# Side-chain swaps in a nanobody against a DUF4258 domain-containing protein

Target, a DUF4258 domain-containing protein from unclassified Betaproteobacteria: MEVAAMATYFTEHARARMQQRGISAAAIDMLLSYGRTSHDHHGGEIVFFDKAARERLAKQDPAAARLARTYAVLGSDGMVVTVGHRYRRIRH

Starting nanobody, numbered sequentially along the chain: QVQLQESGGGLVQAGGSLRLSCAASGSVSRFARFTWYRQAPGKQREWVATMLILSGAMYASSVEGRFTLSRDNAKNTVYLQMNSLKPEDTAVYYCNLRQLGREYWGQGTQVTVSS

A model of the two together, with the target as the first chain:
Amino acid sequence: MEVAAMATYFTEHARARMQQRGISAAAIDMLLSYGRTSHDHHGGEIVFFDKAARERLAKQDPAAARLARTYAVLGSDGMVVTVGHRYRRIRH
Amino acid sequence: QVQLQESGGGLVQAGGSLRLSCAASGSVSRFARFTWYRQAPGKQREWVATMLILSGAMYASSVEGRFTLSRDNAKNTVYLQMNSLKPEDTAVYYCNLRQLGREYWGQGTQVTVSS
């Protein structure tokens, strides 16, 4: 069931990135629940924690620095097409 | 905008069952996270259960084994099947939806369990 759910919501590329970068399903659940979207120039959406959300995460669990940098890219069909950790500011 | 409508509450004898529904309308994401809370008179609102996107359902220890969440994606509706009800389950049950940094609440539905 969970493997089928992953294929339902994530491209094969996104699932590979989760493995490569150590990004858990729980981290993505948090991101999709509490994150903010920004539209990129190519019709996609990037989901990330804004400054207020990162500050809240740090207060609740100081070890959550990697979670706070997590982002996801959504395709036009709503699937997660890639994931990663942000090391630079997300523009606009 | 998202609107939530709970239904299915009522009066039931201890040991009985009820099924609550939370129907979401408007711009509902496939990644919407649904949570049930409840609040008894004079008490703080307490978490009951959450339908996670990827990790299944989670339940408060007080209801685990008795309550079951399910979701009908075609109707954007989440169900809370409540079995083996106890007087301690008496409360107003609220549906909460969280998606992409936004939070929405329903108006609540009363559940009353008589001994």

All structures and binding effects described here were predicted by computation, and none was measured.

## I53L, S55K and G101M

The first variant combined I53L and S55K in CDR2 with G101M in CDR3. The starting design, which served as the reference, could not be placed reliably on the target, so its contacts were unknown. Computed against it, the three swaps were negative for binding. The variant's placement was also uncertain, leaving no structural explanation.

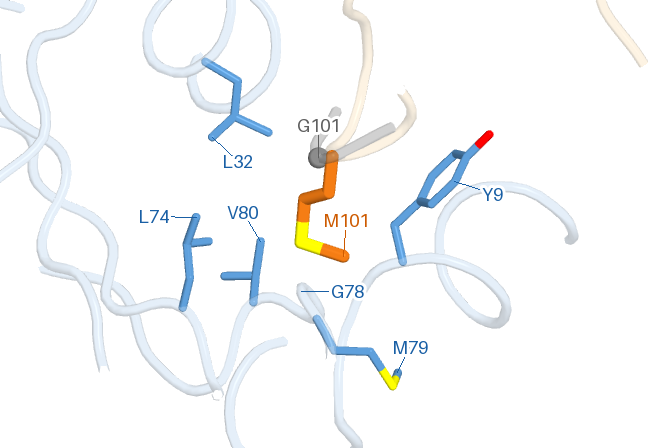
G101M near target Y9, L32 and L74, with the old binder laid onto the new pose; the old side chain is gray, the new one orange and the target's residues blue. Dashes in these pictures mark polar contacts in a single prediction; a bond that most other predictions lack is treated as absent in the text.

## F31L

F31L replaced an aromatic ring in CDR1, its partners unknown, with a smaller, branched side chain. The F31L form was predicted to grip the target less tightly. No dependable pose emerged to show why.

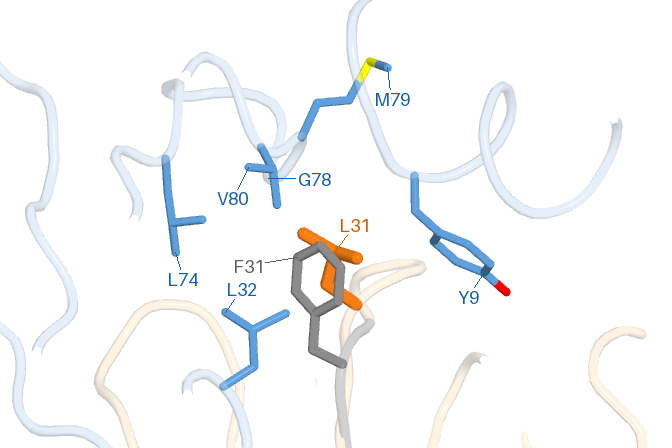
F31L with target Y9, L32, L74 and V80.

## L54Y and R98F

L54Y in CDR2 and R98F in CDR3 put rings at two positions with no established contacts. Once both were in the sequence, predicted affinity was lower. The complex stayed ill defined, and the cost could not be assigned to either swap.

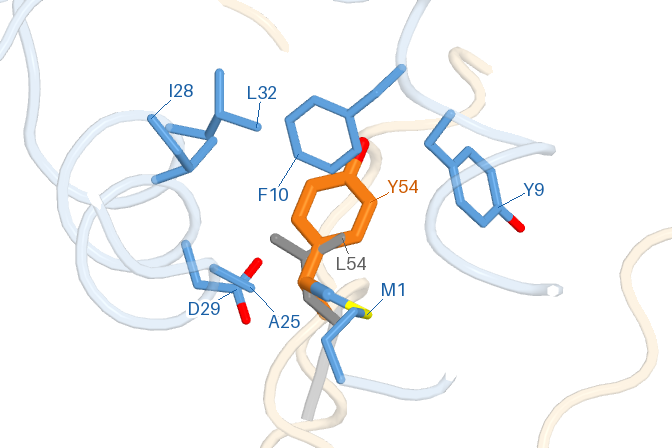
L54Y with target F10, A25, I28 and D29.

## F31V and G101Q

F31V shrank the CDR1 side chain, while G101Q gave a flexible CDR3 glycine a polar one. Neither original residue had known partners. The variant's predicted affinity decreased, again without a trustworthy pose. Both replacements of F31 had now accompanied losses, although only F31L had been tested alone.

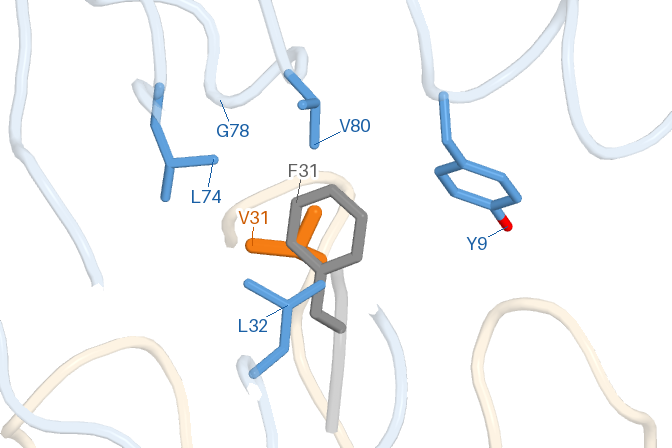
F31V with target Y9, L32, L74 and V80.

## L100M

L100M exchanged a branched CDR3 side chain, still unplaced on the target, for a longer, more flexible one. Computed against the reference, it was negative for binding. The model was too uncertain to give a reason, but keeping the position hydrophobic was evidently not enough.

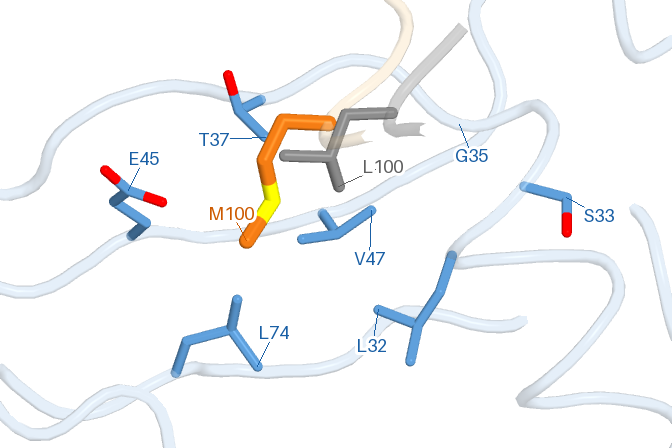
L100M with target L32, T37 and V47.

## S55N

S55N substituted an amide for a small CDR2 hydroxyl with no known partner. The S55N form was expected to hold the target less tightly. Its orientation remained unresolved, and the starting design was still the reference.

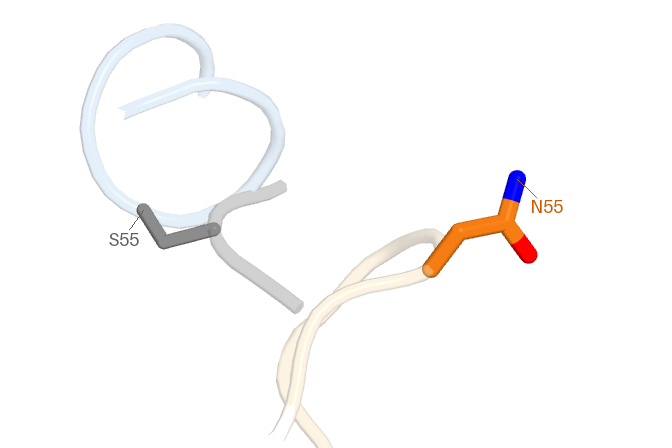
S55N, with the old binder laid onto the new pose and no target residue close enough to be drawn.

## L52F

L52F enlarged a CDR2 leucine, whose contacts were likewise unknown, into an aromatic residue. With it in the sequence, predicted affinity was higher, and the variant became the reference.

The nanobody now took up a well-defined position, with F52 lying against target D29 and its neighbors I53 and S55 hydrogen bonding to the same aspartate. A ring offers a carboxylate little chemical attraction, so its broad, rigid shape may instead have helped seat CDR2.

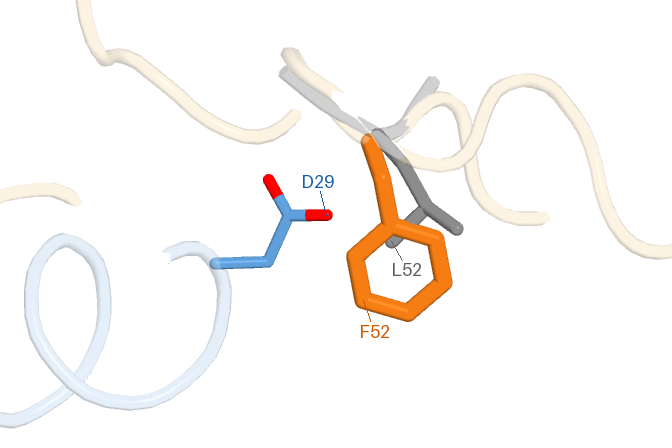
L52F with target D29.

## R30F

In the new reference, R30 of CDR1 hydrogen bonded to the backbone of target T8 and D77 and rested against target Y9 and G78. R30F replaced its charged group with a ring. The variant's predicted affinity decreased, and the pose became uncertain. Phenylalanine cannot donate side-chain hydrogen bonds, which this version of the binder may have needed to hold CDR1 in place.

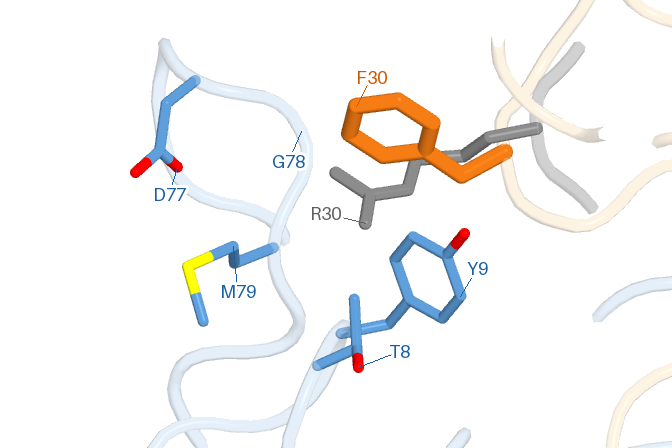
R30F with target T8, Y9, D77 and G78.

## R30I and F52K

R30I removed the same hydrogen-bonding arginine, and F52K put a lysine in place of the ring beside target D29. Computed against the reference, the pair was strongly negative for binding, and no reliable pose survived. Lysine might seem a natural partner for aspartate, but any attraction apparently failed to offset giving up both original side chains.

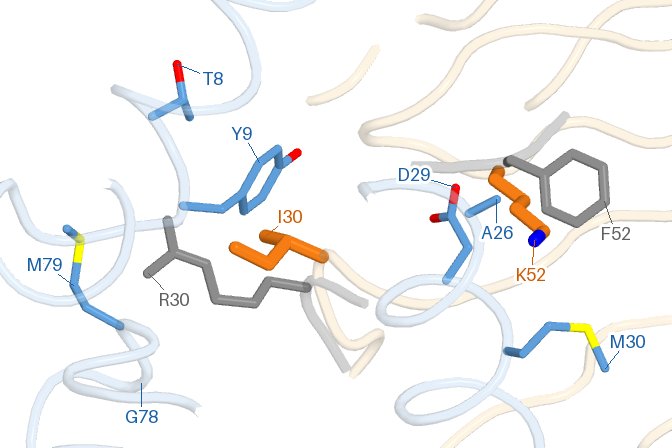
R30I and F52K with target T8, Y9, D29 and G78, the variant laid onto the earlier design's pose.

## R30Q and F31M

R30Q shortened and neutralized the arginine that reached the target backbone. F31M replaced a ring that sat against target Y9, L32 and V80. This form was predicted to grip the target far less tightly and could not be positioned with confidence. Polar and hydrophobic character were both retained, suggesting that reach or shape mattered at one or both sites.

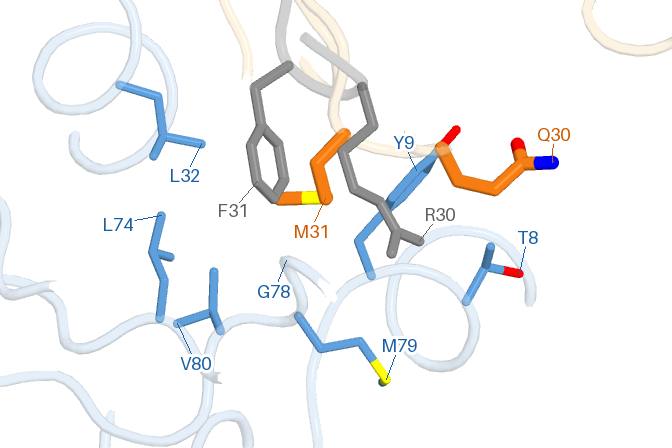
F31M and R30Q with target T8, Y9, L32 and V80.

## R30F and S55T

R30F was paired with S55T, which added a methyl group to a serine that hydrogen bonded to target D29 through both backbone and side chain. Once these swaps were in the sequence, predicted affinity was lower, and the pose was unreliable. Threonine kept the hydroxyl but did not make up for R30F in this background.

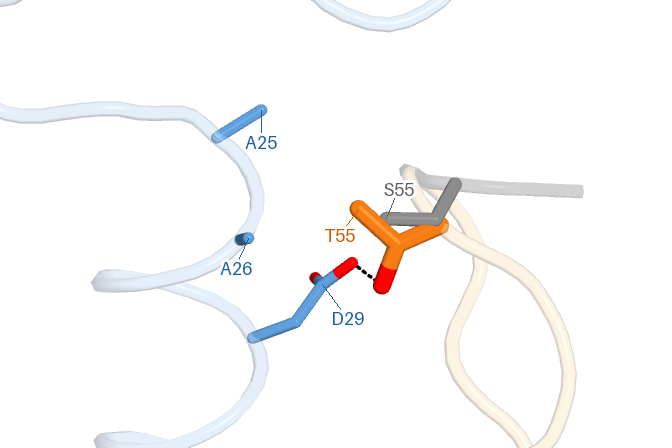
S55T with target A25, A26 and D29.

## R30Y, F31L and F52H

R30Y, F31L and F52H altered the binder's hydrogen bonds to the target backbone, its contact with target Y9, L32 and V80, and the ring beside target D29. The variant's predicted affinity decreased. Without a credible pose, the three effects could not be separated.

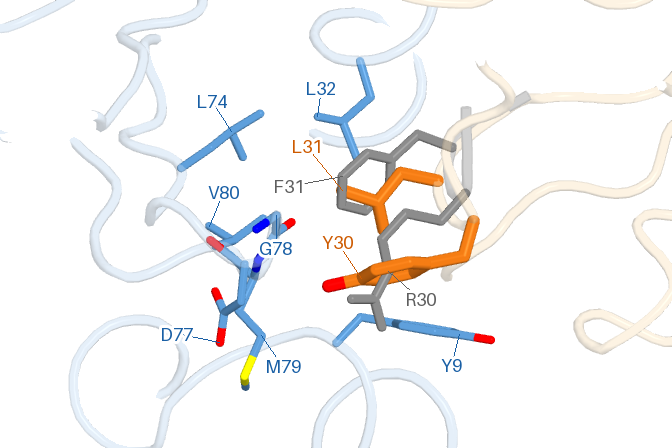
R30Y and F31L with target Y9, L32, D77 and V80.

## F31L with F52 in place

F31L was tested alone on the reference carrying F52, where F31 touched target Y9, L32 and V80. The computed effect was strongly negative for binding, and the defined pose disappeared. Leucine probably covered this hydrophobic patch less well than a flat ring, in keeping with the losses seen in the other F31 variants.

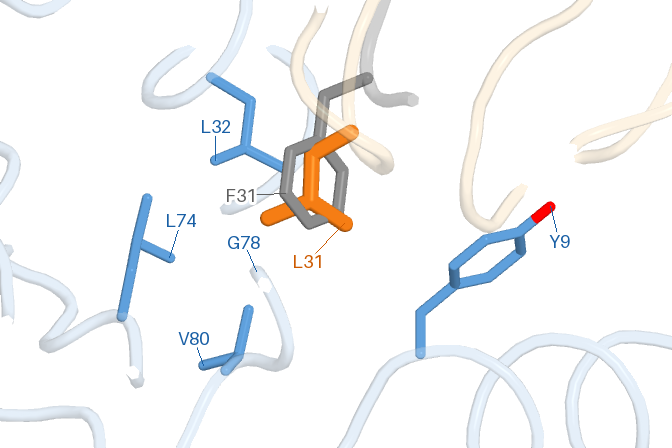
F31L with target Y9, L32, L74 and V80.

## R33Q and I53L

R33Q changed a CDR1 arginine that leaned on target S33 and Y34 and hydrogen bonded to the latter. I53L moved the branch point of a side chain touching target Y9, at a position whose backbone bonded to target D29. This form was predicted to grip the target more tightly and became the reference.

Q33 hydrogen bonded to target S33, while L53 kept the isoleucine's contacts. Binder F31 gained contact with target L74, although binder L100 lost a backbone hydrogen bond to target S33. The shorter glutamine may have let CDR1 settle closer to the hydrophobic patch, but neither swap was tested alone.

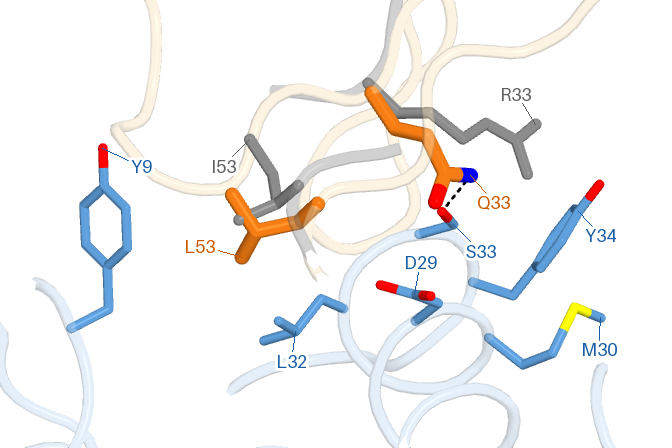
I53L and R33Q with target Y9, D29, S33 and Y34.

## R30F, S55T and Q99N

R30F and S55T were next combined with Q99N on the reference carrying Q33 and L53. Binder R30 had been bonding to the backbone of target T8 and D77, S55 to target D29, and Q99 in CDR3 only grazed target L32 and S33. With all three swaps in the sequence, predicted affinity was much higher, and the variant became the reference.

CDR1 now met the target differently. F30 lay against target Y9, L32 and L74, the very contacts that F31 gave up. Binder S29 reached target G78, and binder A32 met target L32 and S33. T55 kept both hydrogen bonds to target D29 and added contact with target A25 and A26, a good match for its methyl group. N99 remained at the margin.

R30F and S55T had together lowered predicted affinity before, so their value appeared to depend on Q33, L53, N99 or some combination. These may have allowed F30 to take over the hydrophobic patch, though the contacts did not show how.

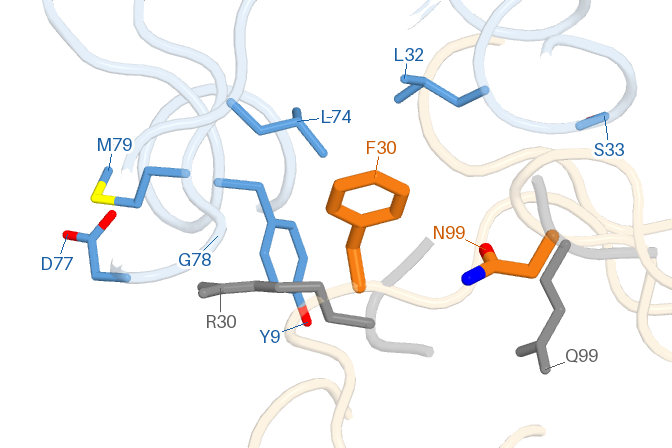
R30F and Q99N with target Y9, L32, S33 and L74.

## L53H, L54G and N99L

L53H made a residue touching target A5 and Y9 more polar. L54G removed a side chain nestled among target M6, F10, A25, I28 and D29, and N99L changed one that scarcely met target L32 and S33. The variant's predicted affinity fell sharply, and its placement became uncertain. Emptying the leucine's largely hydrophobic site and loosening a backbone bonded to target D29 made L54G a plausible cause, but the other swaps could have contributed.

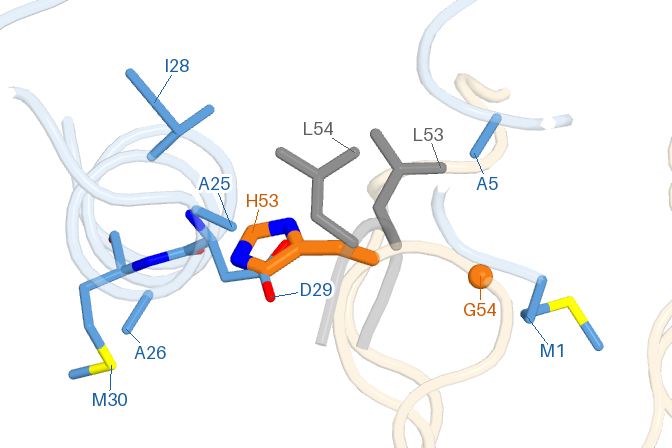
L54G and L53H with target A5, A25, I28 and D29, the variant laid onto the earlier design's pose.

## What the predictions favor against this target

The best design carried R30F, R33Q, L52F, I53L, S55T and Q99N. It had a confidently modelled interface and was predicted to bind far better than the start.

Its sequence: QVQLQESGGGLVQAGGSLRLSCAASGSVSFFAQFTWYRQAPGKQREWVATMFLLTGAMYASSVEGRFTLSRDNAKNTVYLQMNSLKPEDTAVYYCNLRNLGREYWGQGTQVTVSS

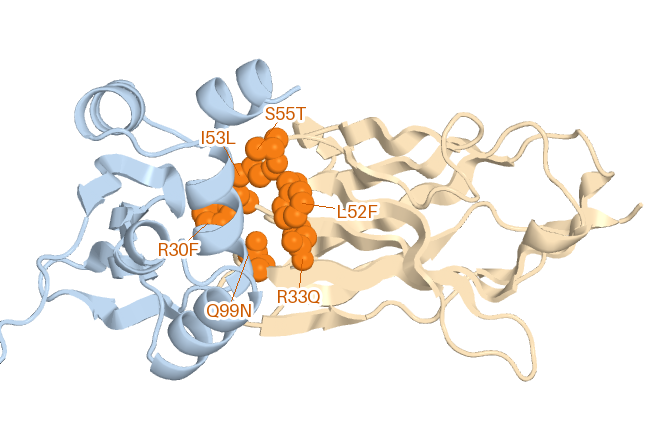
The whole final complex, with the target pale blue, the binder pale orange and side chains that differ from the start as orange spheres.

The predictions favored a CDR2 built around target D29, with F52 against it and the backbones of binder residues 53 to 55 hydrogen bonding to it. Leucine suited position 53, against target A5 and Y9, and position 54, among target M6, F10 and I28. Position 55 took a small hydroxyl side chain, with threonine also reaching target A25 and A26.

In CDR1, the models favored a phenylalanine on the hydrophobic patch around target Y9, L32 and L74, supplied first by position 31 and finally by position 30. Neutral, polar Q33 ended up touching target S33 and hydrogen bonding to target Y34.

In CDR3, R98 rested on target Y34, and L100 on target L32, T37 and V47. The backbones of binder L100 and G101 hydrogen bonded to the target backbone at L32, S33 and G35.

The predictions argued against replacing F31 while it covered the patch, and against methionine at 100 or asparagine at 55 in the starting design. Variants that replaced F52, L54, R98 or G101 also fared worse, though always alongside other swaps. Giving up R30 was favored only as phenylalanine in the company of Q33, L53, T55 and N99, so that swap was best judged together with its neighbors.